# A nanobody against a lipoyl-binding domain protein

The target is a lipoyl-binding domain-containing protein from Lactobacillales: MQKEVLFPKLSEKIENGVVISLRKEIGEEIHKGEVLYEVETDKAVHEIESTDCGTVLEFKVEEGDTVTVGDVIGTIDEDGVDKNGCKN

The starting binder is a nanobody (VHH): QVQLQESGGGLVQAGGSLRLSCAASGTTVSDNTMGWYRQAPGKEREFVAAIFRNGKTYYADSVKGRFTISRDNAKNTVYLQMNSLKPEDTAVYYCAVISRYRRSLGNPDYWGQGTQVTVSS

The two are predicted to dock like this:
Amino acid sequence: MQKEVLFPKLSEKIENGVVISLRKEIGEEIHKGEVLYEVETDKAVHEIESTDCGTVLEFKVEEGDTVTVGDVIGTIDEDGVDKNGCKN
Amino acid sequence: QVQLQESGGGLVQAGGSLRLSCAASGTTVSDNTMGWYRQAPGKEREFVAAIFRNGKTYYADSVKGRFTISRDNAKNTVYLQMNSLKPEDTAVYYCAVISRYRRSLGNPDYWGQGTQVTVSS
Repeated sequence: MQKEVLFPKLSEKIENGVVISLRKEIGEEIHKGEVLYEVETDKAVHEIESTDCGTVLEFKVEEGDTVTVGDVIGTIDEDGVDKNGCKN
Repeated sequence: QVQLQESGGGLVQAGGSLRLSCAASGTTVSDNTMGWYRQAPGKEREFVAAIFRNGKTYYADSVKGRFTISRDNAKNTVYLQMNSLKPEDTAVYYCAVISRYRRSLGNPDYWGQGTQVTVSS
């Protein structure tokens, strides 16, 4: 089952940012609380943690892209992930 | 240079099985994500299955449970076992290489020439 990963509202004043790194390649597992990507906003870098477990299927953005709150960053497949690694 | 050669296609009755092979040269199948795609007449090429570098597999919903992707690293070959075939599976099937730098399964770096699979009702 695929799930979209959205760029979150980081604070009341932050509407957008620039993607500066993607920490996974497609096919790698991501767990809750693990950093998935980094975004620079107003000269501050934010490490964006995953809220879900899964296998990374796709990034719809690249390093250097501007993203706005609610944009789809990528997709993950929640099937086939070890449930023990996903407990928070 | 990367070359992919598919084989194993043919004509089969509905409910039957086929095994496709994709022999690779110029790249190592285990260093990449390898994928199978298909194109039916009048339709866009669509994703079927992938095997990632770490060996995990992923399938389109339409083939899940019926198709199995695998690889043999010693032979540098990728396979697609197709069971319980339906007329809707009729298409040209393509093997593809997705390098580890790619960000999705939608934009493979290299394609094979394709092999025809025809499923009669």

Residues are numbered sequentially along each chain, not by an antibody scheme. All structures and binding outcomes here are computer predictions, not measurements.

## The site

The site is acidic, with a few hydrophobic side chains among the carboxylates. One part runs from target Glu25 to Glu29 and includes Ile26. The other centres on the strand carrying Leu57, Glu58 and Phe59, with Leu22 and Asp77 nearby.

The binder's CDR2 makes salt bridges from Arg53 to target Glu25 and from Lys56 to target Glu29, while its Phe52 covers target Ile26 and Gly27. From CDR3, Arg103 and Ser104 reach the strand. Each variant is compared with the baseline, the best design so far, which is initially the starting nanobody.

## CDR3 and its CDR2 neighbours

R53H+I98Y+R103A is predicted to impair binding severely. In the baseline, binder Arg53 pairs with target Glu25, Ile98 grazes target Ile26, and Arg103 lies against target Leu22 and Phe59, sharing a backbone hydrogen bond with the latter. The variant cannot be placed reliably. Losing two positive charges against an acidic surface is a plausible cause, but the three effects cannot be separated.

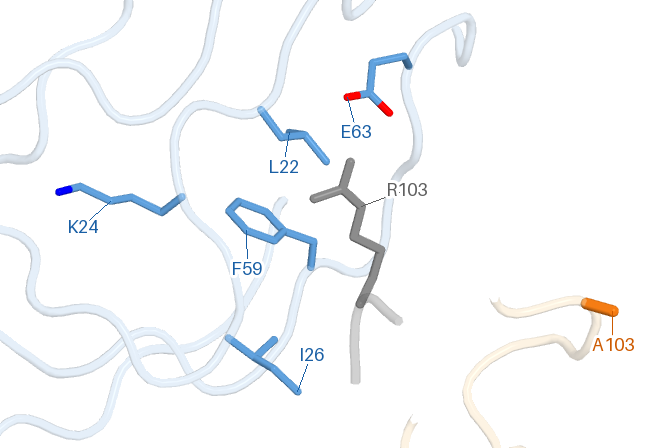
R103A near target Leu22 and Phe59, overlaid on the baseline pose, with the old side chain gray, the new one orange and target residues blue. In every panel, a dashed line is a polar contact in that particular model; the description keeps to bonds found in a majority of the models.

With I98L+R103D+S104A, computed binding goes down sharply, and no dependable pose emerges. Binder Ser104 normally rests against target Glu58. Alanine removes its hydroxyl, while Asp103 brings a carboxylate to an already negative surface, which may well repel it.

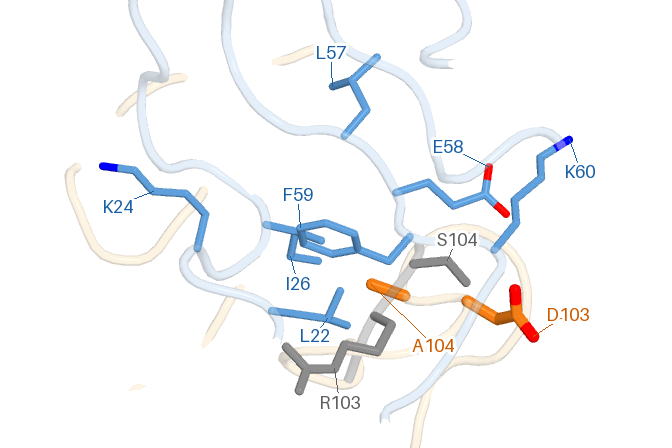
R103D and S104A overlaid on the baseline pose, near target Leu22, Glu58 and Phe59.

Y58R is expected to hurt a great deal. Binder Tyr58, in CDR2, lies against target Leu57 and Asp77 and hydrogen bonds to target Gln2. Arginine might seem a natural partner for the aspartate, yet the complex becomes uncertain. I infer that the flat ring and its hydroxyl matter more here than charge.

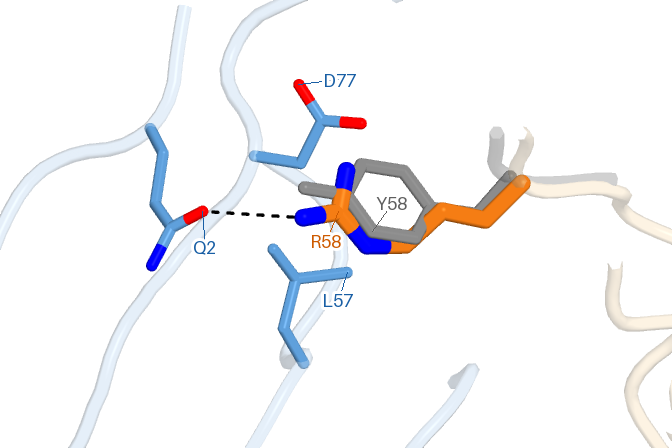
Y58R beside target Gln2, Leu57 and Asp77.

R100I+R103A+S104N is predicted to be strongly deleterious. It removes binder Arg100, which only brushes target Glu25, and alters both CDR3 residues that lie on the strand. Ala103 again offers little to cover target Leu22 and Phe59, but with no trustworthy pose and two other replacements, its share of the loss is unknown.

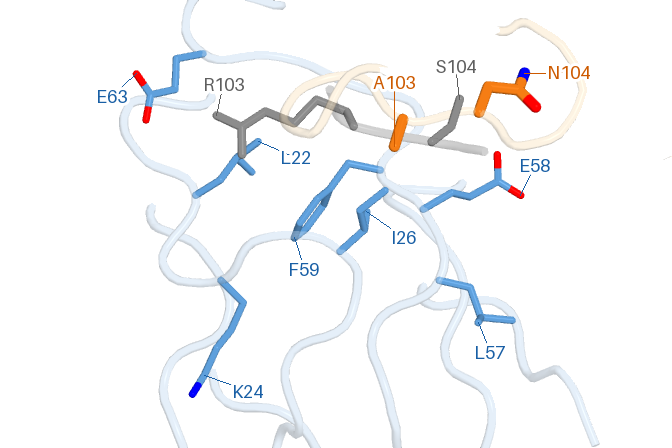
R103A and S104N near target Leu22, Glu58 and Phe59.

## Binder position 103 and the target strand

R103L is predicted to be neutral. The nanobody shifts, and Leu103 trades arginine's contacts with target Leu22 and Phe59 for glancing ones with Ile26, Leu57 and Glu58. Binder Ser104 leaves target Glu58, and Lys56 loses a hydrogen bond to the backbone of target Gly80.

In exchange, binder Thr33 meets target Ile26, Arg100 forms a backbone hydrogen bond with that residue, and Arg53 settles against target Glu25. A positive charge at 103 is apparently dispensable. The baseline stays unchanged.

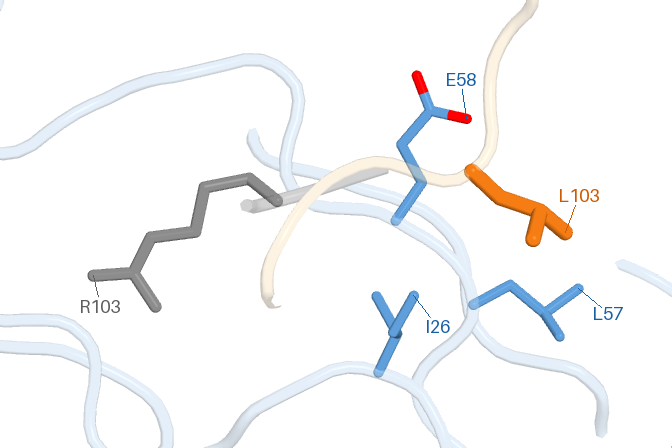
R103L near target Ile26, Leu57 and Glu58, with the old binder overlaid on the new pose.

R103N is expected to hurt, and it leaves the docking unresolved. Asparagine is close to leucine in size but polar. Since arginine's long aliphatic stem and leucine are both accepted, the position probably needs nonpolar surface to lay against the target.

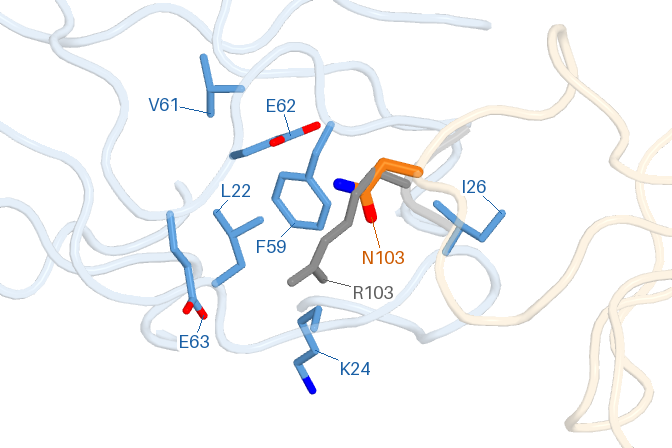
R103N near target Leu22, Phe59 and Glu62.

## Around target Glu25 and Ile26

Computed binding drops steeply for F52L+R102K+S104D, with no convincing pose. Leucine removes the binder ring that covers target Ile26 and Gly27, and Asp104 puts a negative charge where serine meets target Glu58. Either looks more disruptive than lysine at 102, where arginine just skims target Ile26, though none is tested alone.

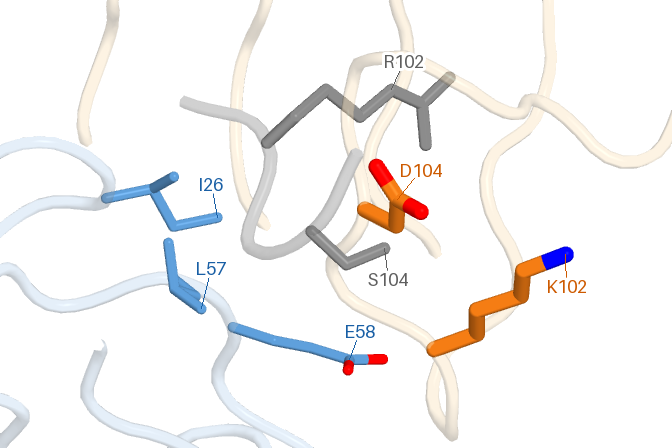
S104D and R102K near target Ile26, Leu57 and Glu58.

I98V+R102S+R103L leaves computed binding about level. Binder Val98 and Ser102 touch target Ile26 as lightly as their predecessors do. Leu103 here keeps the backbone hydrogen bond to target Phe59 and lies against Phe59 and Glu62, while binder Lys56 loses its bond to target Gly80. Both arginines can evidently go in this combination, but the variant is not carried forward.

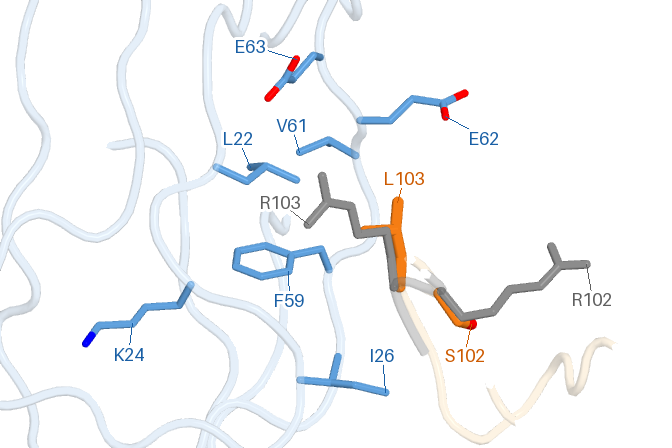
R103L and R102S near target Ile26, Phe59 and Glu62.

Y58E+R100S+R103L is predicted to impair binding greatly, and its placement is unreliable. Leu103 is tolerated alone, so suspicion falls on the other two replacements. Glu58 in the binder gives up the ring on target Leu57 and brings like charge toward target Asp77, while Ser100 removes a positive charge near target Glu25.

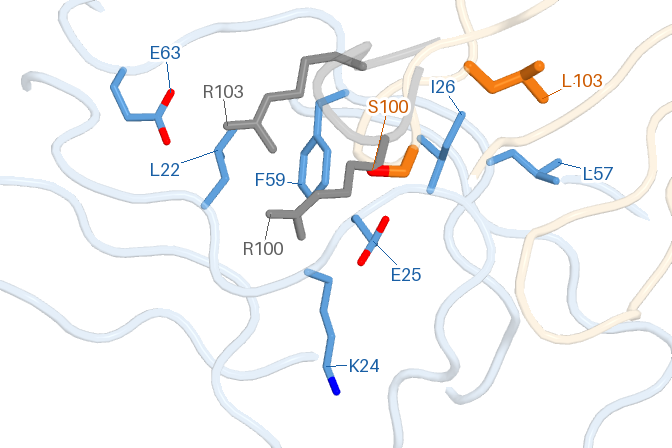
R103L and R100S overlaid on the baseline pose, near target Glu25, Ile26 and Phe59.

F52L+N54T+I98F is expected to hurt badly. Besides removing the ring at binder position 52, it replaces Asn54, which hydrogen bonds to the backbone of target Gly27, and adds bulk at 98 beside target Ile26. No credible complex is found, so the loss cannot be pinned on one change.

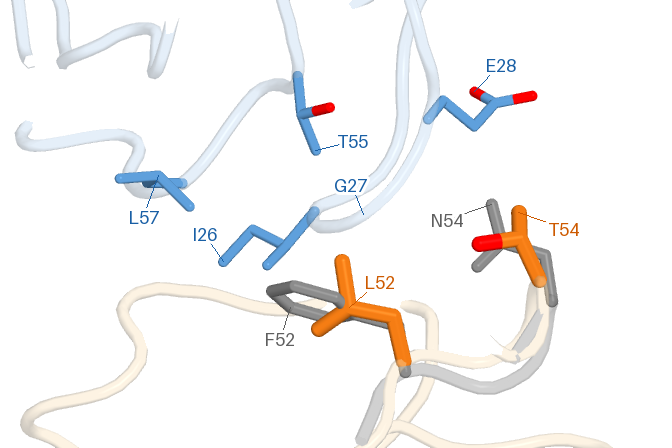
F52L and N54T near target Ile26, Gly27 and Glu28.

R102W is predicted to be deleterious, and the pose becomes doubtful. The slight contact between binder Arg102 and target Ile26 does not explain this. As serine is tolerated in an earlier combination, the bulky indole seems a likelier problem than the lost charge.

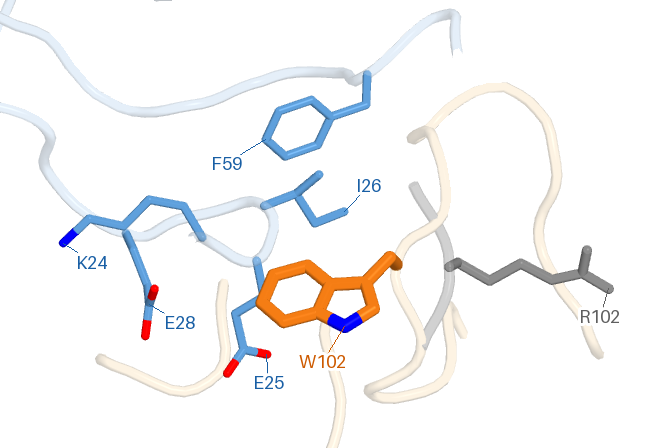
R102W overlaid on the baseline pose, near target Glu25, Ile26 and Phe59.

With R53L, computed binding goes down a long way. Leucine cannot make the salt bridge from binder Arg53 to target Glu25, and the nanobody no longer docks convincingly. This single replacement suggests that the charge pair is an anchor.

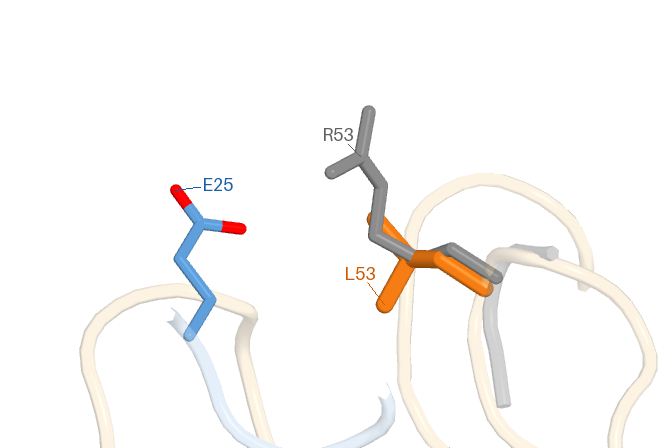
R53L beside target Glu25.

R53H+R103Y+L105D is predicted to impair binding, again without a reliable pose. Histidine is shorter than arginine and mostly uncharged, making it a poor substitute opposite target Glu25. Tyr103 changes the shape presented to target Phe59, and Asp105 puts charge where the binder's leucine grazes target Ile26 and Leu57. Any of these could contribute.

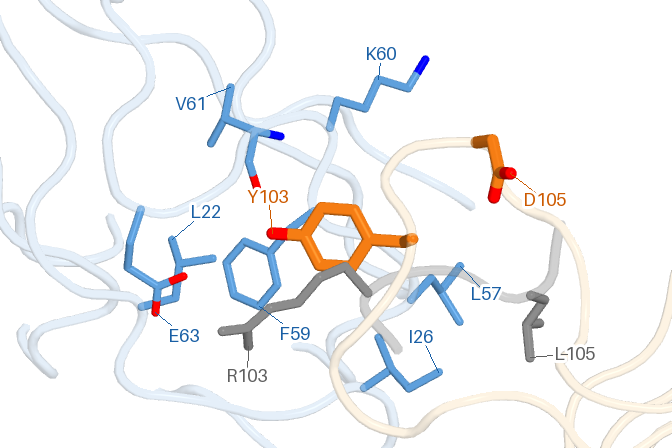
R103Y and L105D overlaid on the baseline pose, near target Ile26, Leu57 and Phe59.

## CDR3 along target Leu57 to Phe59

R102G+R103L+G106F is predicted to be strongly beneficial. Binder Gly106 has no lasting target contact, whereas Phe106 lies against target Leu57 and Glu58. Leu103 holds the backbone hydrogen bond to target Phe59 and contacts Phe59 and Glu62, and Gly102 stays marginal at target Ile26.

Elsewhere, binder Thr33 and Ile98 close onto target Ile26 and Ser104 hydrogen bonds to target Glu58, although Lys56 loses its packing against target Glu29. The new ring is an attractive explanation, but glycine at 102 may also let the loop adjust. All three replacements enter the baseline.

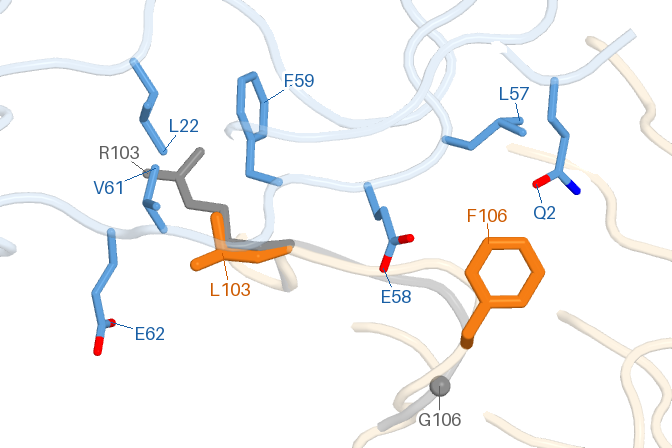
R103L and G106F near target Leu57, Glu58, Phe59 and Glu62.

Against this baseline, N32Q+G102R+L103I sends computed binding sharply down, leaving no clear pose. Binder Asn32, in CDR1, has no stable target contact to lose. Restoring Arg102 might restrict the remodelled loop, and β-branched Ile103 might disturb the backbone pairing with target Phe59, but both ideas are conjecture.

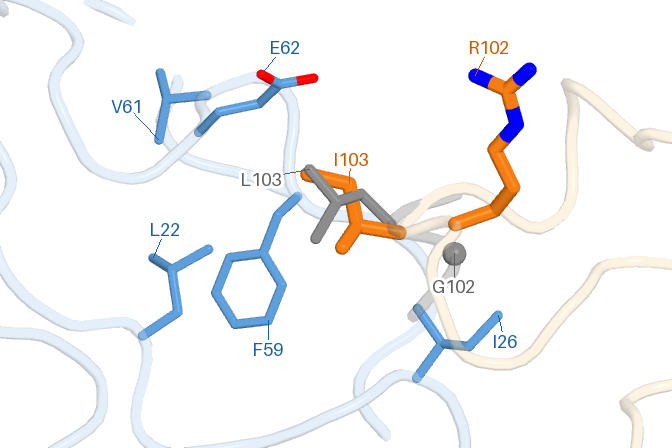
L103I and G102R near target Ile26, Phe59 and Glu62.

F106M is expected to hurt considerably. Methionine does not keep the ring's hold on target Leu57 and Glu58. Binder Thr33 and Ile98 also lose their packing on target Ile26, and Leu105 loses a backbone hydrogen bond to target Leu57. Hydrophobicity alone seems insufficient at 106, where the rigid ring probably helps seat the whole loop.

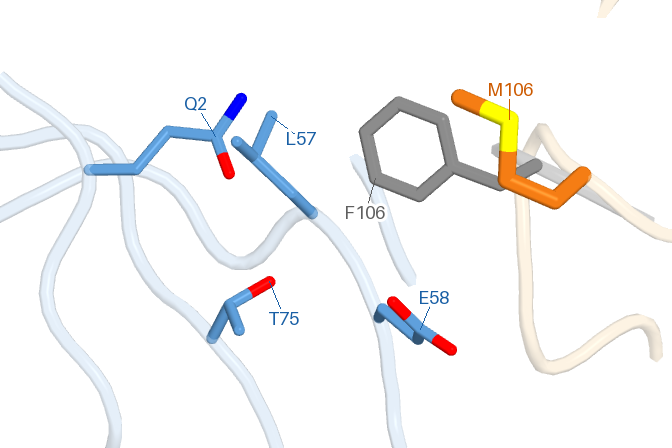
F106M near target Leu57 and Glu58.

## CDR2 over target Glu25 to Glu28

F52H is predicted to improve binding. Where phenylalanine covers target Ile26 and Gly27, binder His52 lies on Gly27 and Glu28 and hydrogen bonds to Glu25. A flat ring that can also donate a hydrogen bond plausibly suits this acidic patch better.

The neighbours adjust too. Binder Thr33 swaps its packing on target Ile26 for a hydrogen bond to that residue's backbone. Tyr58 moves its hydrogen bond from target Gln2 to Asp77 and gains contact with Thr55, while Asn54 loses its bond to target Gly27. His52 joins the baseline.

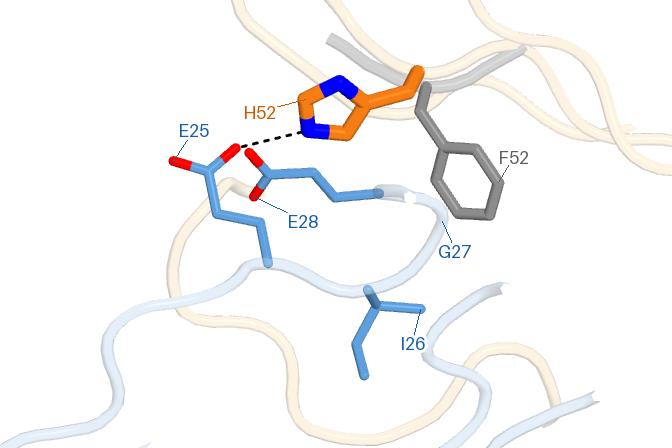
F52H near target Glu25, Ile26, Gly27 and Glu28, with the old binder overlaid on the new pose.

## The resulting interface

The best design carries F52H+R102G+R103L+G106F. It has a confidently modelled interface and is predicted to bind far better than the starting nanobody.

Its sequence is: QVQLQESGGGLVQAGGSLRLSCAASGTTVSDNTMGWYRQAPGKEREFVAAIHRNGKTYYADSVKGRFTISRDNAKNTVYLQMNSLKPEDTAVYYCAVISRYGLSLFNPDYWGQGTQVTVSS

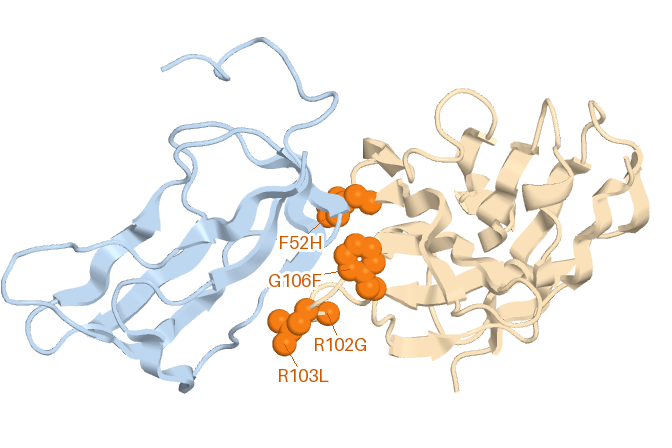
The whole final complex, with the target pale blue, the binder pale orange and the side chains that differ from the start as orange spheres.

## What this target wants

In CDR2, the predictions favor a few well-placed polar partners: histidine at 52 and arginine at 53 for target Glu25, and tyrosine at 58 over target Leu57 and Asp77. Binder Lys56 keeps its salt bridge to target Glu29, though it is never varied.

In CDR3, they favor nonpolar side chains along a backbone that pairs with the target strand. Phenylalanine at 106 covers target Leu57 and Glu58, while Leu103 and Leu105 make main-chain hydrogen bonds to target Phe59 and Leu57. Binder Ser104 supplies a hydroxyl to target Glu58, Ile98 and Leu105 cover target Ile26, and position 102 can be small.

The predictions disfavor leucine at 53, arginine at 58, tryptophan at 102, asparagine at 103 and methionine at 106. Every variant that adds an acidic residue also lowers computed binding, although always alongside other replacements. Positive charge is no general remedy on this acidic target: the best design sheds two arginines while keeping the one that pairs with Glu25.